# Fitting a nanobody to a Janibacter anti-sigma factor antagonist

How can a binder cover a greasy surface while accommodating the charges around it? That is the problem posed by this largely helical site on an anti-sigma factor antagonist from Janibacter, where leucines and valines lie beside lysines and arginines. All structures and outcomes here are computed predictions, untested at the bench.

Target sequence: MALTISTSNSNGAVVVHCTGEIDVSTASQLRDAVQQVILGGSRSVAIDMTGVSFMDSTGLGVVVGRLKTLRREGGTLTIAATAERVRRVFEITGLDKVFVLYRDPADAARAAAETTG

Starting nanobody: EVQLVESGGGVVQPGGSLRLSCAASGFTFDAPFMYWYRQAAGIERELIASIFDEDLTYYVDSVKGRFTISRDNSENTMYLQMNSLRAEDTGLYYCAKIFRGANGFGGSSIDELAVWGQGTLVTVSS

Predicted structure:
Amino acid sequence: MALTISTSNSNGAVVVHCTGEIDVSTASQLRDAVQQVILGGSRSVAIDMTGVSFMDSTGLGVVVGRLKTLRREGGTLTIAATAERVRRVFEITGLDKVFVLYRDPADAARAAAETTG
Amino acid sequence: EVQLVESGGGVVQPGGSLRLSCAASGFTFDAPFMYWYRQAAGIERELIASIFDEDLTYYVDSVKGRFTISRDNSENTMYLQMNSLRAEDTGLYYCAKIFRGANGFGGSSIDELAVWGQGTLVTVSS
Repeated sequence: MALTISTSNSNGAVVVHCTGEIDVSTASQLRDAVQQVILGGSRSVAIDMTGVSFMDSTGLGVVVGRLKTLRREGGTLTIAATAERVRRVFEITGLDKVFVLYRDPADAARAAAETTG
Repeated sequence: EVQLVESGGGVVQPGGSLRLSCAASGFTFDAPFMYWYRQAAGIERELIASIFDEDLTYYVDSVKGRFTISRDNSENTMYLQMNSLRAEDTGLYYCAKIFRGANGFGGSSIDELAVWGQGTLVTVSS
């Protein structure tokens, strides 16, 4: 259950690329990565979960917490995910009504930048 | 084990207010996502409000602006404040939460992943 995270800039947003699994043992890595982006001044953030094969309720809690922080600062958080079991986690919990889920990280990044600005 | 108990239902006139409570009993070690559903006679249970965090909520259009979901973590209790009640709000109101042991959400529906209460009846009658 490993998680690898990297960041890049795309279409005016910072993209946090996740590969692996997001669960109780790895969720803090995602939280910290997004927090560092926010502390660095970025307000348009996309989380690229297209490399994520599994996510649980701990991972969802992190995503919700980061959205809350960004909204307080006038920012935006978008999600890209392709694995149906990951997308279903957002759908089952109803978080697909709060997050717009993209399949392409570039689309998520563009949307984050356009909504913020 | 976790058990949810709804209370606060009753009979009110149109335009009235009620406050529903959903108390968790037993040991719980998290409950970040909680929900209110209602079921009118002859139809399936429908989601009406969700709370994902104290300031991150969702409401269906038919109740938006009239109902407020909130949570008091110190009391392990969720509330639904219902104002400007209408006859069509009549129904059995259930609370639900996803317990932490539902890791991975293996393709199941909310009905299978959530703990449900028994419901509290709200009747809005002239």

Numbering runs sequentially along each chain and follows no antibody scheme. Each mutant is compared with the baseline, the best design so far.

## F52L

Q: What happens when Phe52, in the binder's CDR2 loop, becomes leucine?

A: Little change is predicted, and Phe52 stays. The ring rests against target Gly94, Leu95 and Val98. Leucine keeps only Leu95, but a smaller hydrophobic group seems adequate.

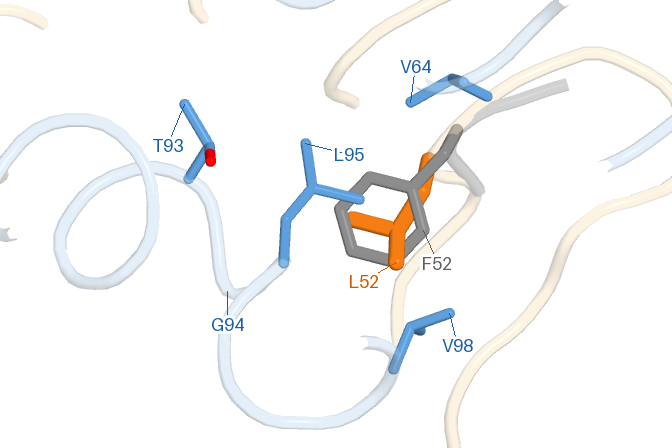
F52L, with the old side chain in gray, the new one in orange and target Val64, Thr93, Gly94, Leu95 and Val98 in blue. Throughout, dashed lines are the polar contacts of just the one model drawn; the text goes by what most predictions agree on, which may be fewer bonds.

## Y58V and R100K

Q: How does valine at CDR2 position 58 fare alongside lysine at CDR3 position 100?

A: The pair is expected to be neutral and is not kept. Valine preserves the tyrosine's contact with target Lys97. Arginine grazes target Ser57 and Thr58, and lysine still grazes Ser57.

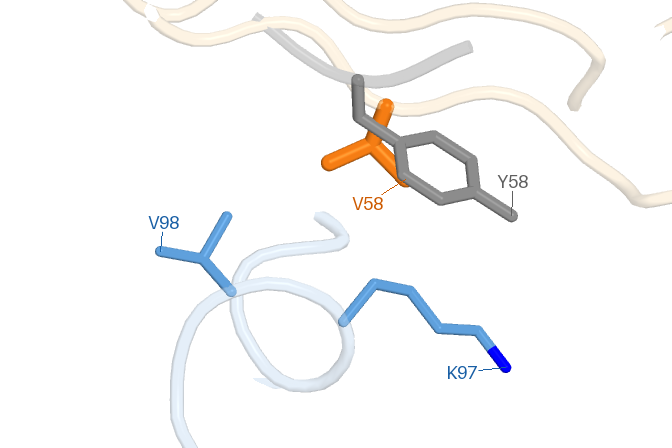
Y58V beside target Lys97 and Val98.

## S108E

Q: What does a negative charge do in place of CDR3 Ser108?

A: It is expected to hurt, so serine stays. Both residues only brush target Arg88 and Ile92, and glutamate forms no salt bridge. Binder Ile98 also loses contact with target Thr93, though the cause of the penalty is unclear.

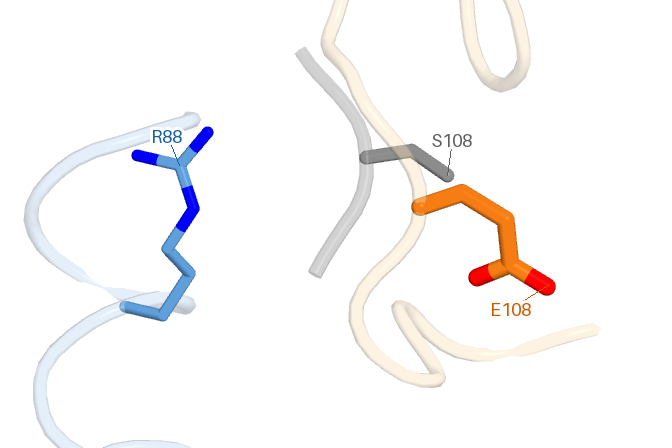
S108E near target Arg88.

## S108R

Q: And a positive charge at the same position?

A: Arginine makes no appreciable predicted difference and is dropped. It brushes the same target residues, while binder Phe105 gains target Ile92. Binder Ile98 again loses target Thr93, so that loss alone is unlikely to explain the glutamate result.

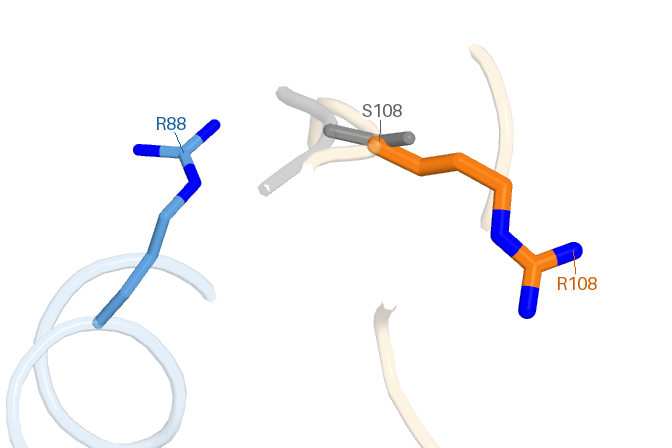
S108R near target Arg88.

## L56I

Q: Does it matter if CDR2 Leu56 becomes its isomer, isoleucine?

A: Yes, the predicted gain is large, and this mutant becomes the baseline. Leucine contacts target Val64, Leu67 and Val98; isoleucine keeps these and adds Lys68 and Arg71. Branching closer to the backbone probably fits this surface better, where the long carbon stems of charged residues can also offer nonpolar contact.

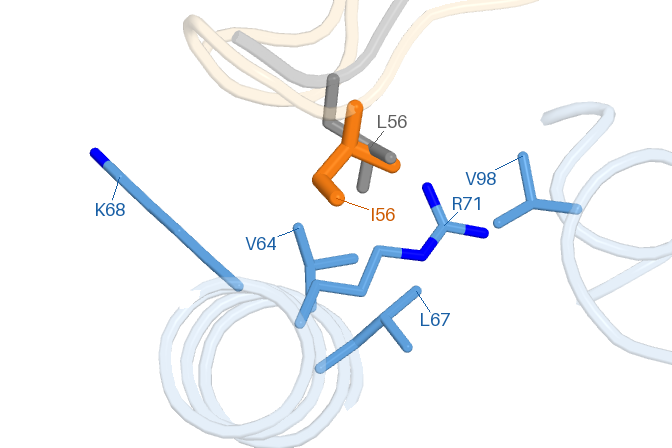
L56I among target Val64, Leu67, Lys68, Arg71 and Val98.

## N103D

Q: What follows from turning CDR3 Asn103 into aspartate?

A: The prediction hardly moves, so Asn103 remains. Amide and acid both just skim target Phe54. A salt bridge appears between binder Glu54 and target Arg72, without evident benefit.

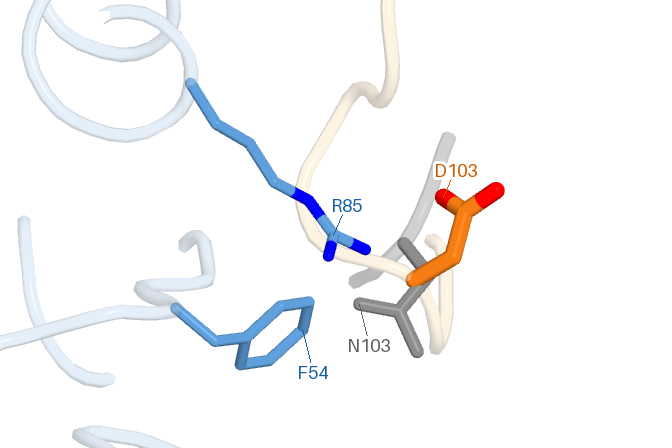
N103D with target Phe54 and Arg85.

## S108L

Q: How does a hydrophobic leucine do in place of CDR3 Ser108?

A: It is predicted to be neutral and is set aside. Serine lightly touches target Ile92, and leucine adds only a glancing contact with Arg88, probably burying little surface.

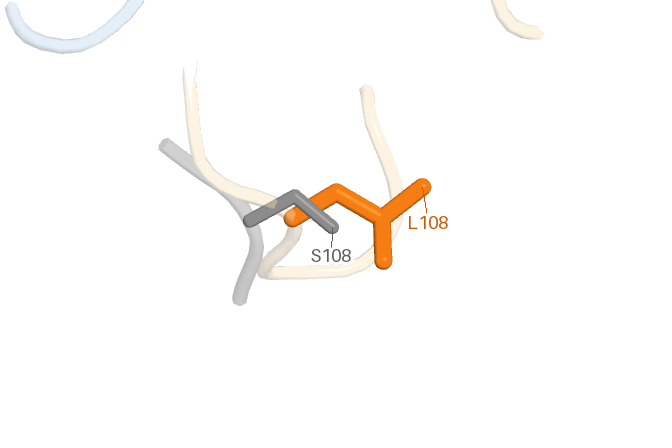
S108L, with no target residue close enough to be drawn.

## F52Q and L113Y

Q: What if CDR2 Phe52 becomes glutamine while CDR3 Leu113 becomes tyrosine?

A: The pair is predicted to destabilize the complex greatly and is rejected. In the baseline, Phe52 covers target Gly94, Leu95 and Val98, while Leu113 grazes target Ile92. The mutant cannot be placed reliably on the target, so its contacts are unknown. A polar amide may suit that greasy patch poorly, but either mutation could be responsible.

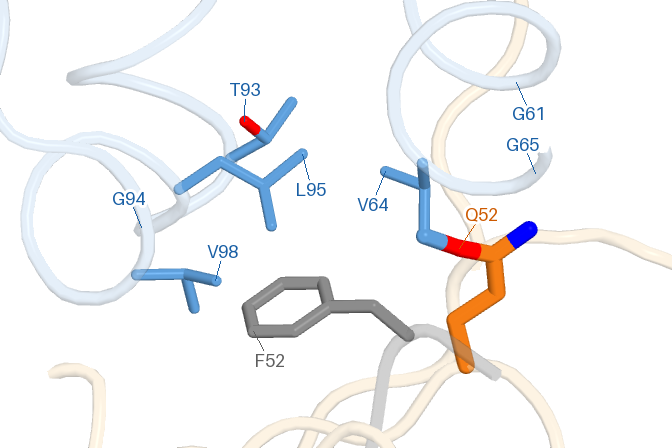
F52Q with target residues including Val64, Gly94, Leu95 and Val98.

## F33Y

Q: What is the effect of adding a hydroxyl to CDR1 Phe33?

A: The result is a predicted loss, and Phe33 stays. Phenylalanine nestles against target Leu60, Val64, Thr93 and Leu95. Tyrosine hydrogen-bonds to the backbone of target Gly61 but keeps only Leu60 from that set. The new bond apparently fails to repay the lost packing.

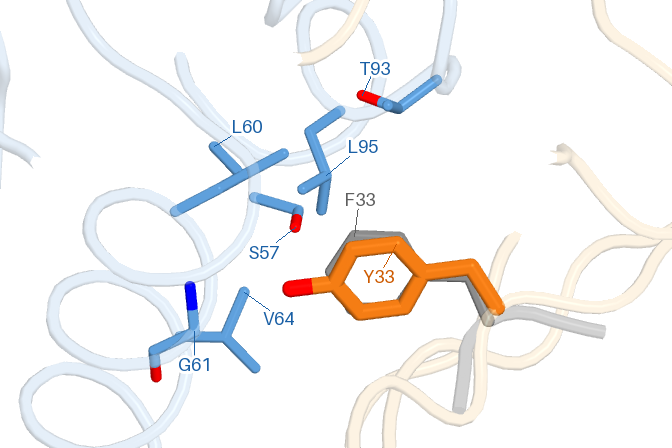
F33Y among target Ser57, Leu60, Gly61, Val64, Thr93 and Leu95.

## I110L

Q: Does swapping CDR3 Ile110 for leucine matter?

A: No real change is expected, and Ile110 is retained. Either isomer only skims target Ile92, so branching probably counts for little here.

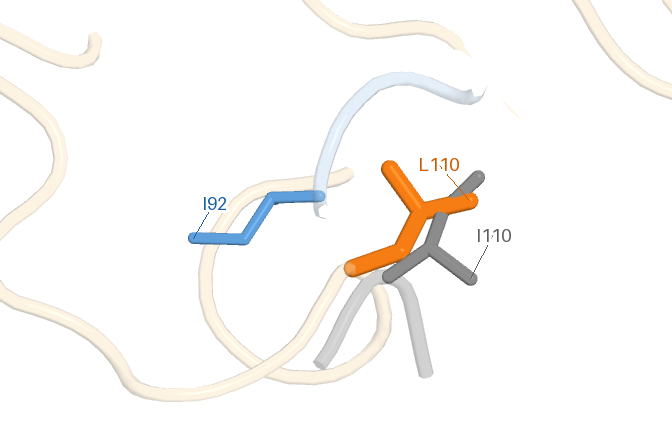
I110L beside target Ile92.

## D53Q and A102N

Q: What do amides do at CDR2 Asp53 and CDR3 Ala102?

A: Together they leave the prediction level, and neither is kept. Gln53 gives up the salt bridge to target Lys68 but still lies against it and adds Val64, which may compensate. Alanine brushes target Asp56 and Ser57, whereas Asn102 brushes only Asp56.

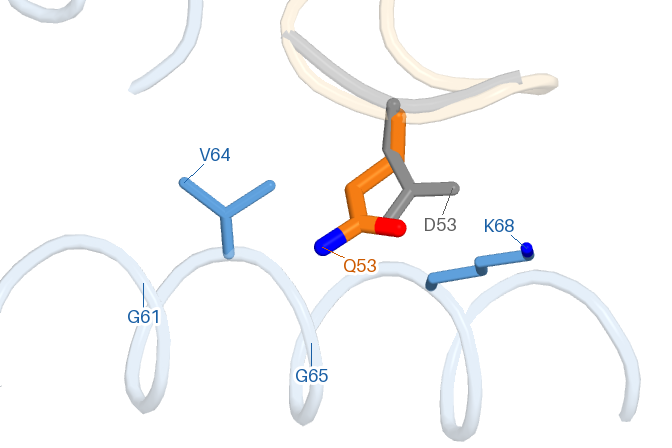
D53Q with target Gly61, Val64, Gly65 and Lys68.

## A102Q

Q: How about the longer glutamine at CDR3 position 102, on its own?

A: It is expected neither to help nor to hurt, so alanine remains. Glutamine trades light contacts with target Asp56 and Ser57 for a firmer one with Val24, while binder Phe105 gains target Leu60 and loses Ile92. These exchanges seem to balance.

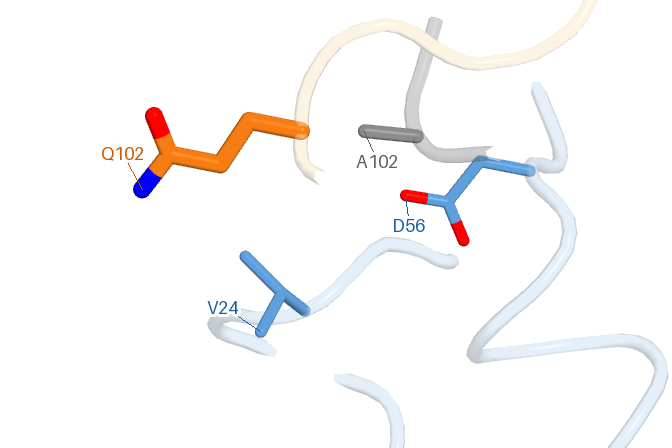
A102Q near target Val24 and Asp56, with the old binder laid onto the new pose.

## I110N

Q: What happens with polar asparagine in place of CDR3 Ile110?

A: This mutation is predicted to destabilize the complex and is discarded. The faint contact with target Ile92 disappears, and no steady one replaces it. Since leucine is tolerated, hydrophobic character may matter here, perhaps by supporting the loop's shape.

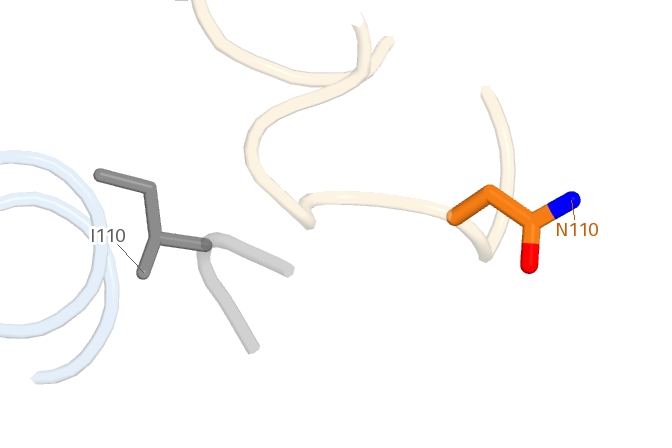
I110N, with the old binder laid onto the new pose and no target residue close enough to be drawn.

## P32I and G107Y

Q: What comes of replacing CDR1 Pro32 with isoleucine and CDR3 Gly107 with tyrosine?

A: The pair is expected to help, and both enter the baseline. Proline has no steady target contact, whereas Ile32 reaches target Ser57. Tyr107, like the glycine, only grazes target Arg88. The added contact may contribute, but replacing proline and glycine also alters backbone freedom, and neither mutation can be credited alone.

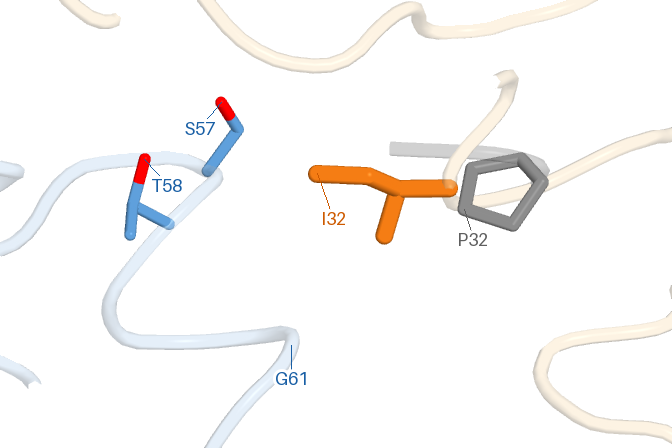
P32I with target Ser57, Thr58 and Gly61.

## S109G

Q: What does removing the side chain of CDR3 Ser109 do?

A: Predicted binding is about the same, and serine stays. Both residues brush target Ile92, and glycine also brushes Arg88. Binder Tyr107 gains a backbone hydrogen bond to that arginine, with no net benefit.

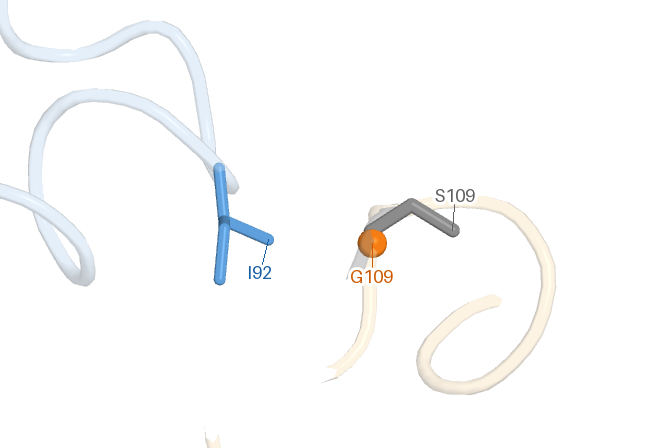
S109G near target Ile92.

## G104L

Q: How does leucine fare in place of CDR3 Gly104?

A: It brings a predicted gain and joins the baseline. Glycine has no lasting target contact. Leu104 settles against target Asp56, Ser57, Leu60 and Val89, and its backbone hydrogen-bonds to that of target Met55. Nonpolar burial and backbone pairing plausibly outweigh the loss of a backbone hydrogen bond from binder Ser108 to target Arg88.

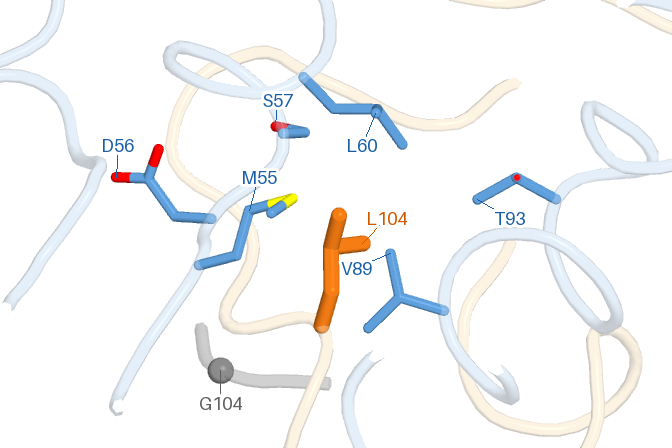
G104L among target Met55, Asp56, Ser57, Leu60, Val89 and Thr93, with the old binder laid onto the new pose.

## I56F

Q: What does an aromatic ring do in place of CDR2 Ile56?

A: A loss is predicted, so isoleucine stays. Phe56 keeps target Val64, Leu67, Arg71 and Val98 but loses Lys68, which leucine also misses. Binder Phe33 loses target Gly61 and Thr93 as well, suggesting that the bulkier ring shifts the neighbouring fit.

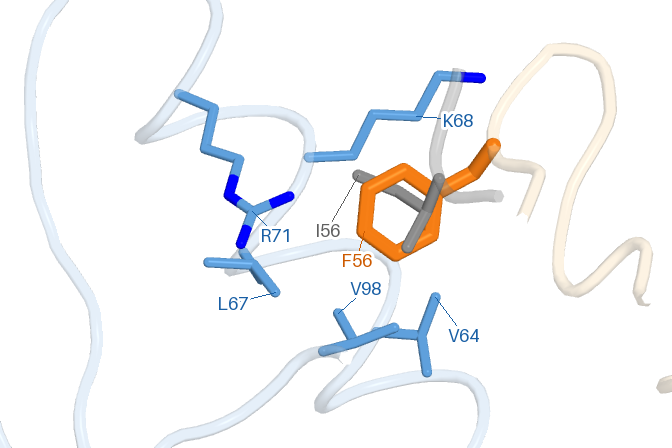
I56F among target Val64, Leu67, Lys68, Arg71 and Val98.

## The resulting design

The best design carries P32I, L56I, G104L and G107Y. It shows a large predicted gain over the start, and its interface is modelled with confidence.

Final sequence: EVQLVESGGGVVQPGGSLRLSCAASGFTFDAIFMYWYRQAAGIERELIASIFDEDITYYVDSVKGRFTISRDNSENTMYLQMNSLRAEDTGLYYCAKIFRGANLFGYSSIDELAVWGQGTLVTVSS

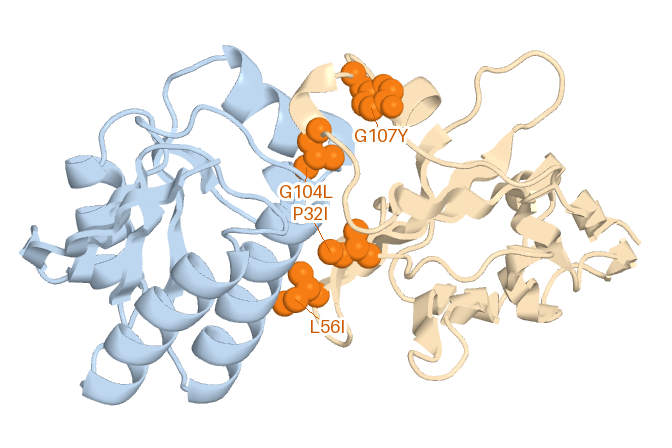
The whole final complex, with the target in pale blue, the binder in pale orange and side chains that differ from the start as orange spheres.

## What this target wants from a binder

The predictions favor well-fitted hydrophobic side chains against the target's helices. At binder position 56, isoleucine is preferred to leucine or phenylalanine. Phe33 covers the patch around target Leu60, Val64 and Leu95, and position 52 accepts phenylalanine or leucine. In CDR3, Leu104 combines packing with backbone pairing, while Phe105 lies against target Phe54, Met55, Val86 and Val89. Binder Ile32 and Tyr107 are favored as a pair.

Polar contacts complete the modelled interface. Binder Tyr35 hydrogen-bonds to the backbone of target Thr93, and the CDR3 backbone bonds to target Ser57 and Thr58. The salt bridge from binder Asp53 to target Lys68 appears replaceable.

On the binder, the predictions disfavor tyrosine at 33, glutamate at 108, asparagine in place of a hydrophobic residue at 110, and especially Gln52 combined with Tyr113. Most other swaps at lightly touching positions make little predicted difference.